Start with a tyrosine. It sits on a strand of our target, a DUF302 domain-containing protein from Deinococcus, beside a largely hydrophobic surface with a few charged residues at its edges. Against that surface we have an 83-residue minibinder.

Target sequence: MTDFALKRTVEADVDAVLERLKTALLAEGLGVLYSLEFSDIIAEKTGHQLPNRVVGFGVCSPDLARQALEFDPSIAALLPCGAFVIGTQNGTEVGFLDPALALGLTGNEALGPLGDQAKTMFQRVLAAV

Starting binder sequence: SSFRFEAEPFVVDFRRRRFTPKGGISPRKARLFQRLLRNPPDRVAVVEAVLAAGDPSDDELHAALAFGAAIRYYNLFYADDDR

Every structure here is computed, and every verdict on binding comes from a predicted score for the interface, not a measurement.

Our tyrosine is target Y34, flanked by the binder's F5, A69 and Y73. The binder's second helix lies across target P73 to A77, while its third runs from target R66 to K45, with a salt bridge at each. We compare each mutant with the current lead, initially this starting design.

## F5W, L65M and A66Y

We begin with F5W, L65M and A66Y, and the modelled interface deteriorates sharply. In the lead, F5 on the first strand rests against target Y34, while on the third helix L65 meets target L79 and A66 grazes L33. The mutant cannot be placed reliably. Crowding is plausible with two larger rings, but we cannot single out a substitution.

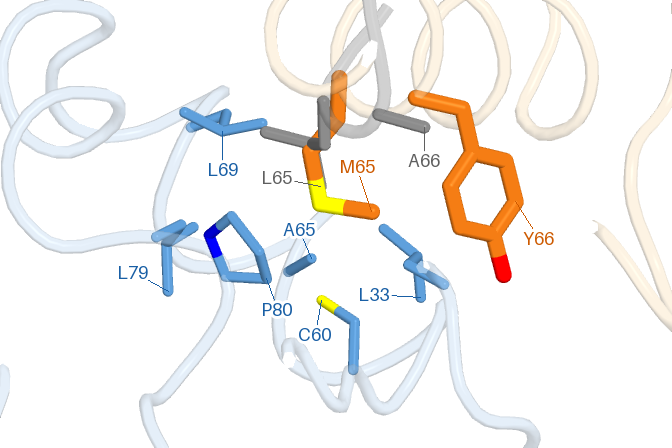
L65M and A66Y near target L33, C60 and L79, with old side chains in gray, new ones in orange and target residues in blue. Each close-up shows one of several predicted models, with close polar atoms joined by dashes; the text follows the consensus of the predictions, so the two can differ.

## E8S and L61K

With E8S and L61K, the mutant is far inferior by the score. The binder's loop residue E8 only brushes target V32 and L33, whereas L61, on the third helix, leans on A65 and R66. No dependable pose emerges. A lysine beside that arginine may be repelled, though the serine could also contribute.

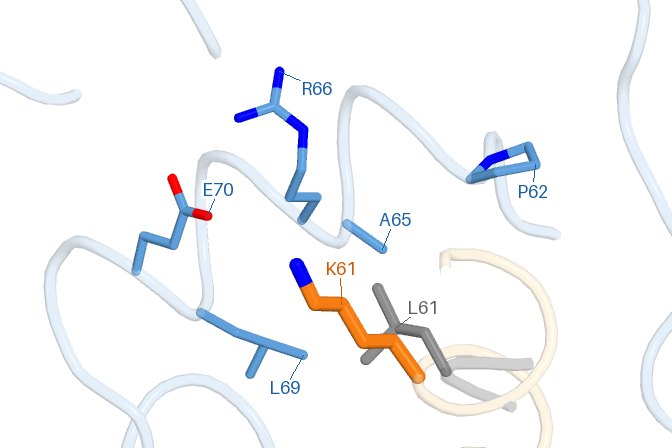
L61K beside target A65, R66 and L69.

## R43L

R43L alone is expected to give a weaker binder. From the second helix, R43 lies against target A76 and A77 and hydrogen-bonds to the A77 backbone. Leucine keeps hydrophobic bulk but has no side-chain donor, and the pose becomes uncertain. I infer that arginine's reach and polar tip matter here.

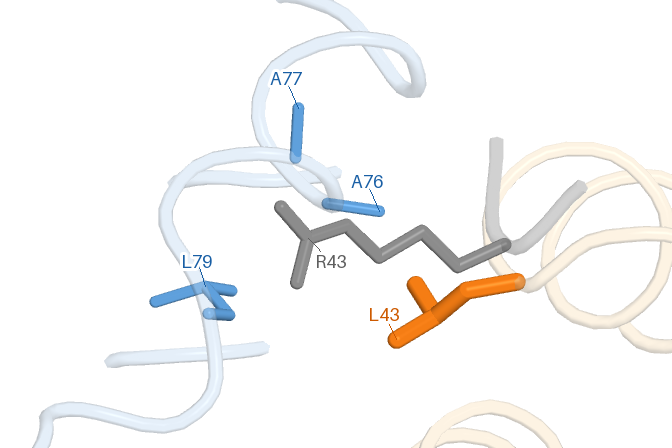
R43L near target A76, A77 and L79.

## P56Q

P56Q leaves the score essentially unchanged, so the lead stays. In the loop before the third helix, P56 makes a backbone hydrogen bond to target R66; glutamine holds no lasting contact. Gains elsewhere, including a backbone bond between binder E8 and target L33, may offset that loss.

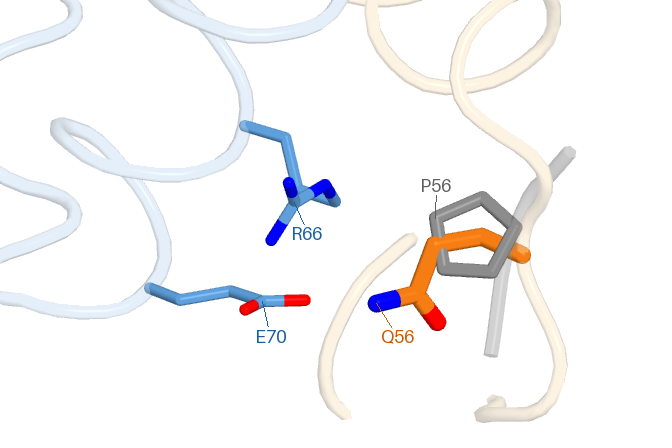
P56Q with target R66 and E70.

## D58E, L65H and Y73I

Combine D58E, L65H and Y73I, all on the third helix, and the design is much less likely to bind, by the model. D58 supplies the salt bridge to target R66, L65 touches L79, and Y73 spans Y34, L36 and F38. The mutant's placement is unreliable. A polar histidine may suit that greasy surface poorly, but it is not isolated.

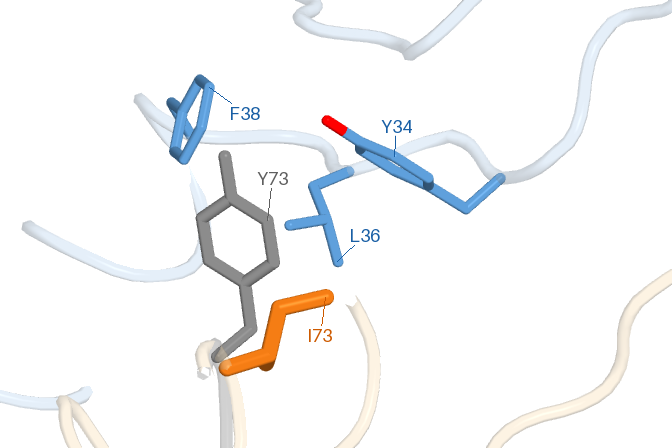
Y73I, laid onto the earlier design's pose, near target Y34, L36 and F38.

## V44S, D58N and Y73I

For V44S, D58N and Y73I, the modelled interface again deteriorates badly, with no trustworthy pose. Serine shrinks the second-helix valine that nestles against target S74, A76 and A77, and asparagine removes the charge that pairs with R66. Either could hurt, so we cannot blame Y73I just because it recurs.

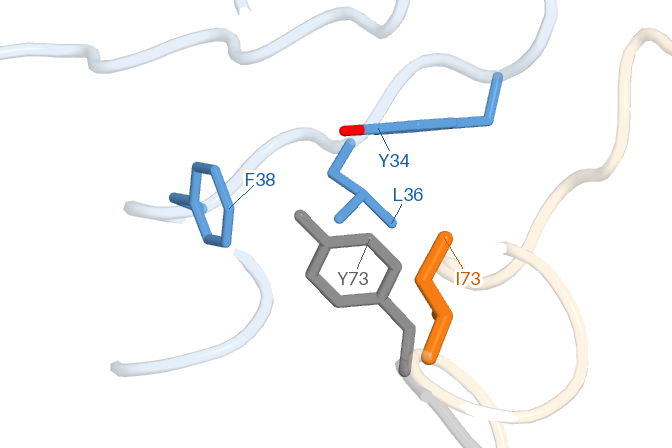
Y73I facing target Y34, L36 and F38.

## E48M, P56I and L65R

Next come E48M, P56I and L65R, expected to make a far weaker binder. The original residues contact target P73, R66 and L79, respectively, and the model cannot settle where the mutant sits. My suspicion falls on putting a charge against L79, although all three substitutions remain candidates.

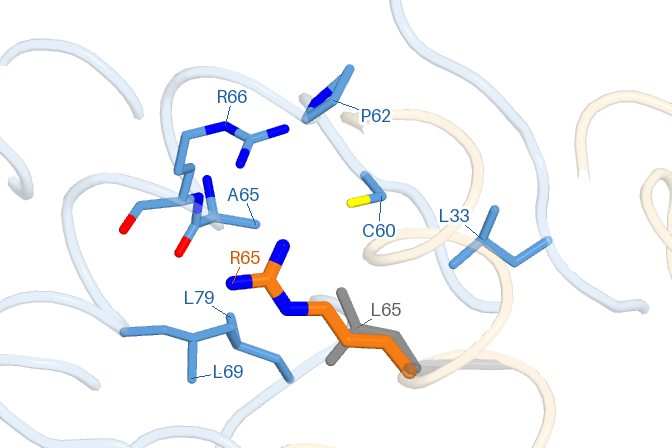
L65R, laid onto the earlier design's pose, among target L33, C60, L69 and L79.

## K29F, P56F and H62L

The mutant carrying K29F, P56F and H62L is superior by the score, and all three pass into the current lead. Position 29, on the first helix, stays clear of the target. F56 keeps the backbone bond to target R66 and adds packing against it. On the third helix, L62 inherits histidine's partners, L33, C60 and P62, a nonpolar group that plausibly prefers leucine. Binder E8 also gains packing and a backbone bond with L33. We cannot divide the credit.

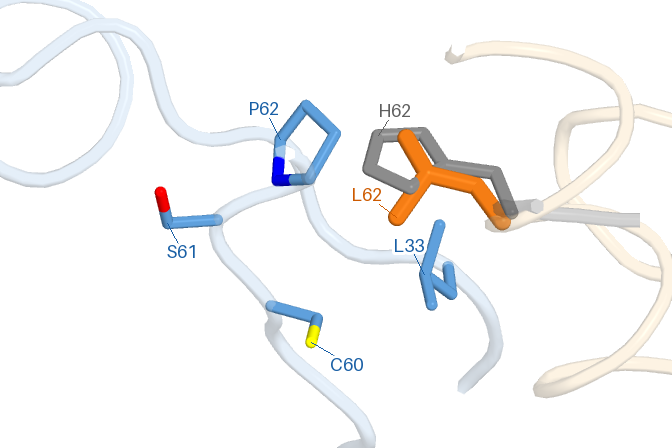
H62L against target L33, C60 and P62.

## R43M, L62F and Y78S

R43M, L62F and Y78S together leave the design far less likely to bind, by the model. Methionine cannot donate R43's hydrogen bond to target A77, phenylalanine enlarges the residue facing L33, C60 and P62, and serine removes the third-helix ring lying against K45. Without a credible pose, these remain possible explanations.

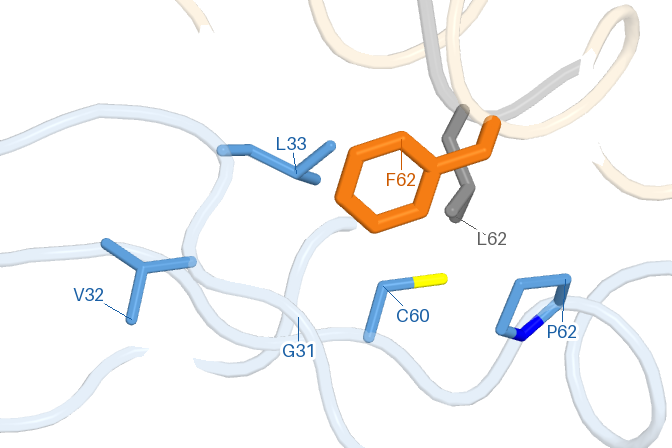
L62F near target L33, C60 and P62.

## L62I

Now take L62I by itself: the modelled interface deteriorates. Isoleucine touches the same target residues, L33, C60 and P62, while binder L61 and L65 pick up target L69 and L61 loses A65. Hydrophobicity alone seems insufficient. Branching close to the backbone may seat this helix less comfortably.

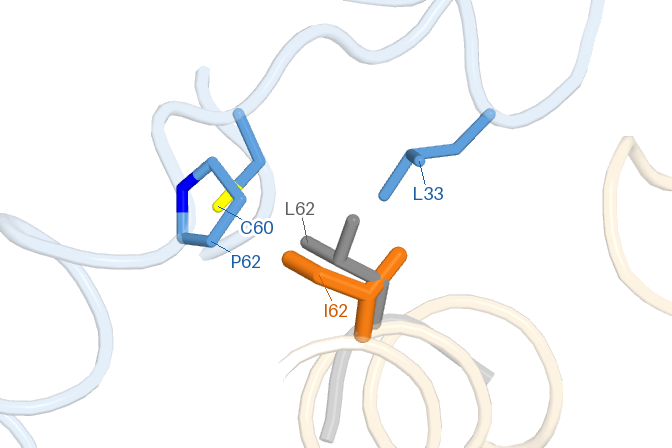
L62I with target L33, C60 and P62.

## A7I

The single substitution A7I is inferior by the score. On the first strand, alanine only skims target L33 and Y34, and isoleucine makes fuller contact with Y34. But binder F56 loses its backbone bond to target R66. Perhaps extra bulk here nudges the binder out of position elsewhere.

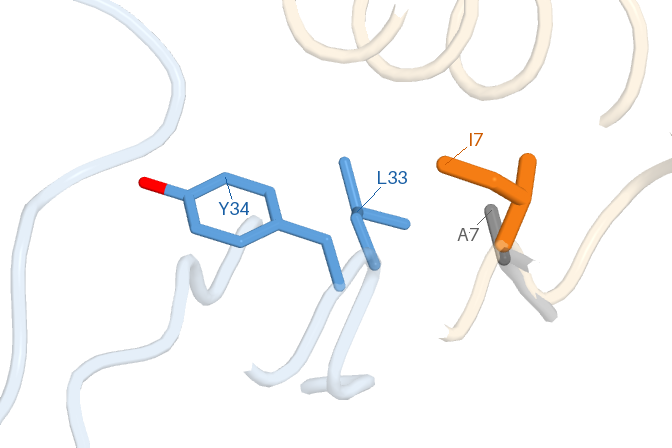
A7I beside target L33 and Y34.

## E8R

With E8R, we have a mutant that is expected to be a stronger binder, and it becomes the current lead. Both residues lie against target L33 and bond to it backbone to backbone, so the contacts do not explain the gain. The target carries a net negative charge, which might favor arginine.

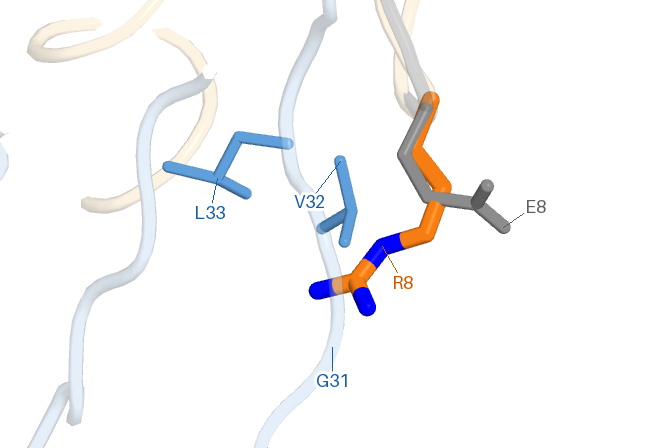
E8R alongside target G31, V32 and L33.

## V12A

V12A makes the design much less likely to bind, by the model. Neither residue at this second-strand position keeps contact with the target, yet the pose moves. The backbone bond to target L33 passes from binder R8 to A7, and F5 loses Y34 and L36. The effect looks indirect, perhaps acting through the binder's own packing.

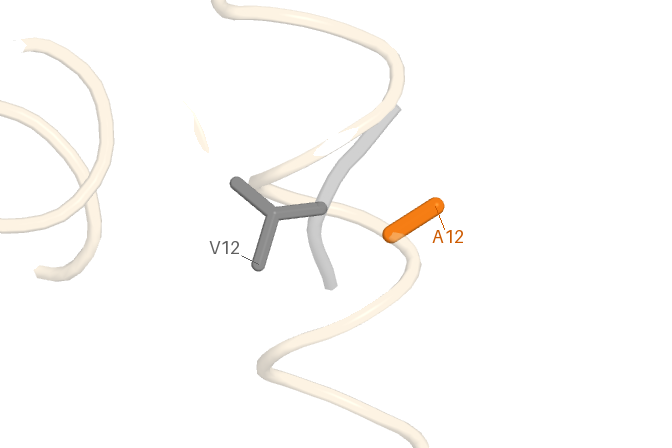
V12A, with no target residue close enough to be drawn.

## A69Q and Y73V

Pair A69Q with Y73V on the third helix and the modelled interface improves; we carry both forward. Q69 keeps alanine's contact with target Y34. V73 retains only L36, giving up Y34 and F38, while binder F5 loses L36 and F77 loses F38. The contacts offer no clear reason for the gain, but the tyrosine at binder position 73 is evidently dispensable in this pairing.

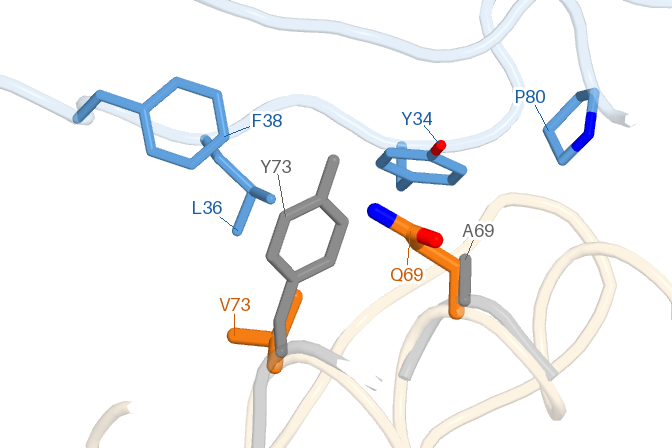
Y73V and A69Q near target Y34, L36 and F38.

## E6V, R43W and V44Q

The combination of E6V, R43W and V44Q is far inferior by the score. Position 6 grazes target Y34 either way. W43 covers A76 and A77 but lacks arginine's hydrogen bond, and Q44 lets go of S74, A76 and A77. Binder R72 now bonds to the backbone of target A77 and L79, apparently without making up for the second helix's losses.

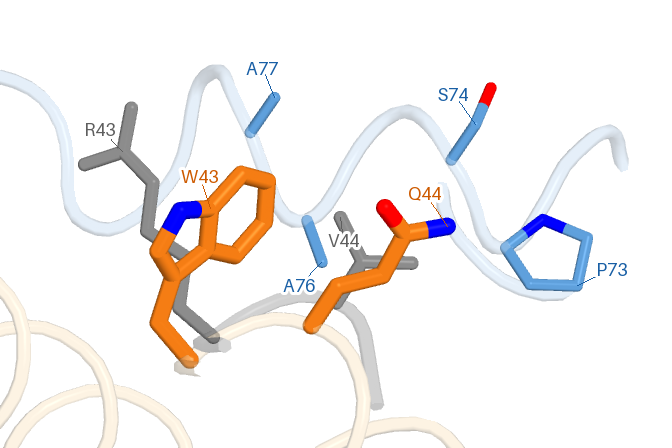
R43W and V44Q opposite target S74, A76 and A77.

## P9Y, V12A and R35D

With P9Y, V12A and R35D, the design is more likely to bind, by the model, and all three join the current lead. The loop's new Y9 just reaches target L33, while A12 and the first helix's D35 stay off the interface. Binder F5 regains target L36, and R8 loses G31. These small changes hardly explain the result. Notice that V12A, so costly alone in an earlier lead, is tolerated in this company.

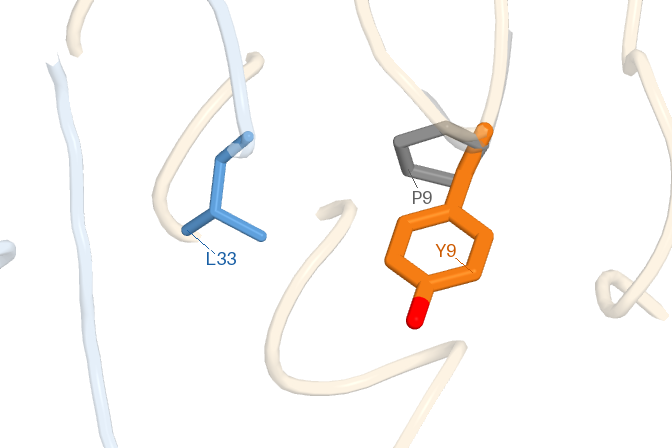
P9Y next to target L33.

## F3Y, R8E and A79D

We expect a weaker binder from F3Y, R8E and A79D. Near the binder's N-terminus, Y3 brushes target L36; E8 preserves the contacts with L33; and D79, on the third helix, makes no lasting contact. Binder F77 loses target K45. The result fits the earlier preference for arginine at position 8, though it does not isolate it.

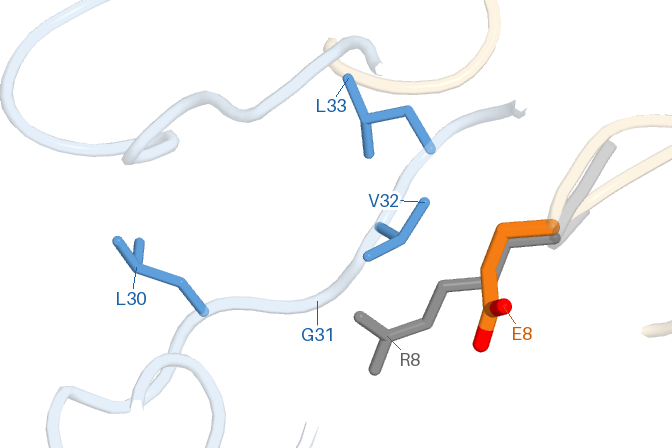
R8E near target G31, V32 and L33.

## R43E and A66M

Under R43E and A66M, the modelled interface deteriorates severely, and the binder has no convincing placement. Glutamate cannot donate arginine's hydrogen bond to the target A77 backbone. Methionine also adds bulk where alanine sits close to target L33 and Y34, so either substitution could be responsible.

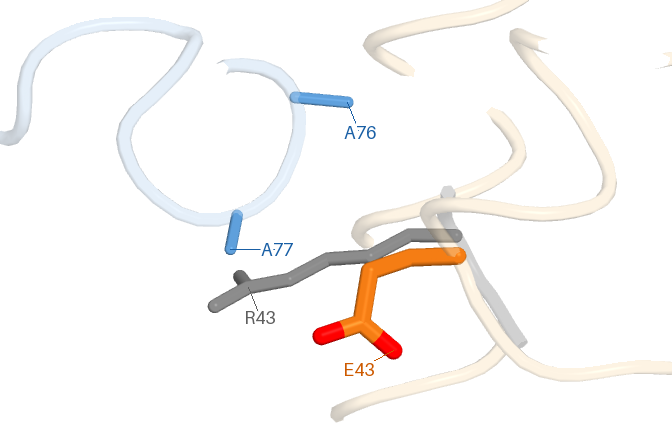
R43E facing target A76 and A77.

## E48Q and L62F

E48Q with L62F is far inferior by the score. Position 48, on the second helix, only skims target P73 before and after. F62 keeps leucine's partners and adds S61, but binder V44, L61 and L65 lose target S74, R66 and C60, respectively. The ring may be too large, though it is never tested alone.

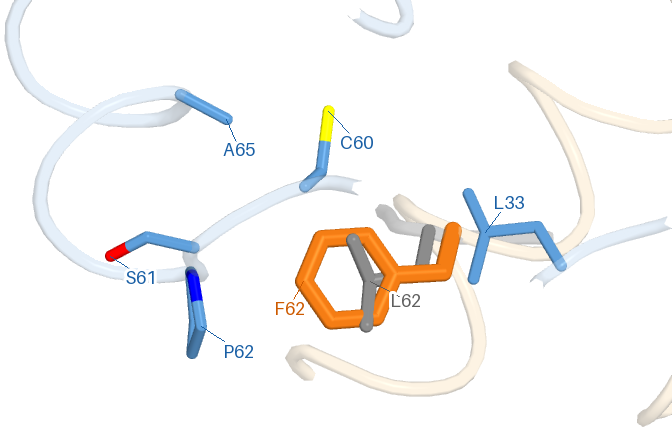
L62F among target L33, C60, S61 and P62.

## What the target asks for

The best design overall carries E8R, P9Y, V12A, K29F, R35D, P56F, H62L, A69Q and Y73V. It is far superior to the start by the score, and its interface is predicted with confidence.

Final binder sequence: SSFRFEARYFVADFRRRRFTPKGGISPRFARLFQDLLRNPPDRVAVVEAVLAAGDFSDDELLAALAFGQAIRVYNLFYADDDR

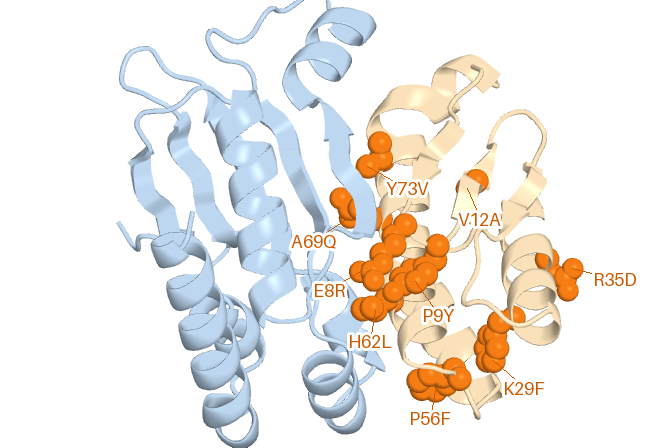
The final complex, with the target in pale blue, the binder in pale orange and side chains that differ from the start as orange spheres.

So what do the predictions favor? At the center, they favor leucine at binder position 62, against target L33, C60 and P62, with L65 beside it reaching C60 and L79. On the second helix, they favor R43 bonding to the target A77 backbone, with compact hydrophobic V44 and V47 nearby. At target L33, they favor arginine at binder position 8, with its backbone paired to the strand.

Around these, the preferred design holds target Y34 between F5 and Q69, meets R66 with F56, L61 and acidic D58, and meets K45 with aromatic F77 and Y78 and acidic D81. Those choices have less direct support, since none is isolated by a single substitution.

The predictions discourage replacing R43, putting isoleucine at 7 or 62 and, more tentatively, adding bulk at 62 or 66 or polar groups at 44, 61 or 65. They also warn against simply chasing more contacts or ignoring positions off the interface: V12A never holds on to the target, yet its mutants fare very differently in different company.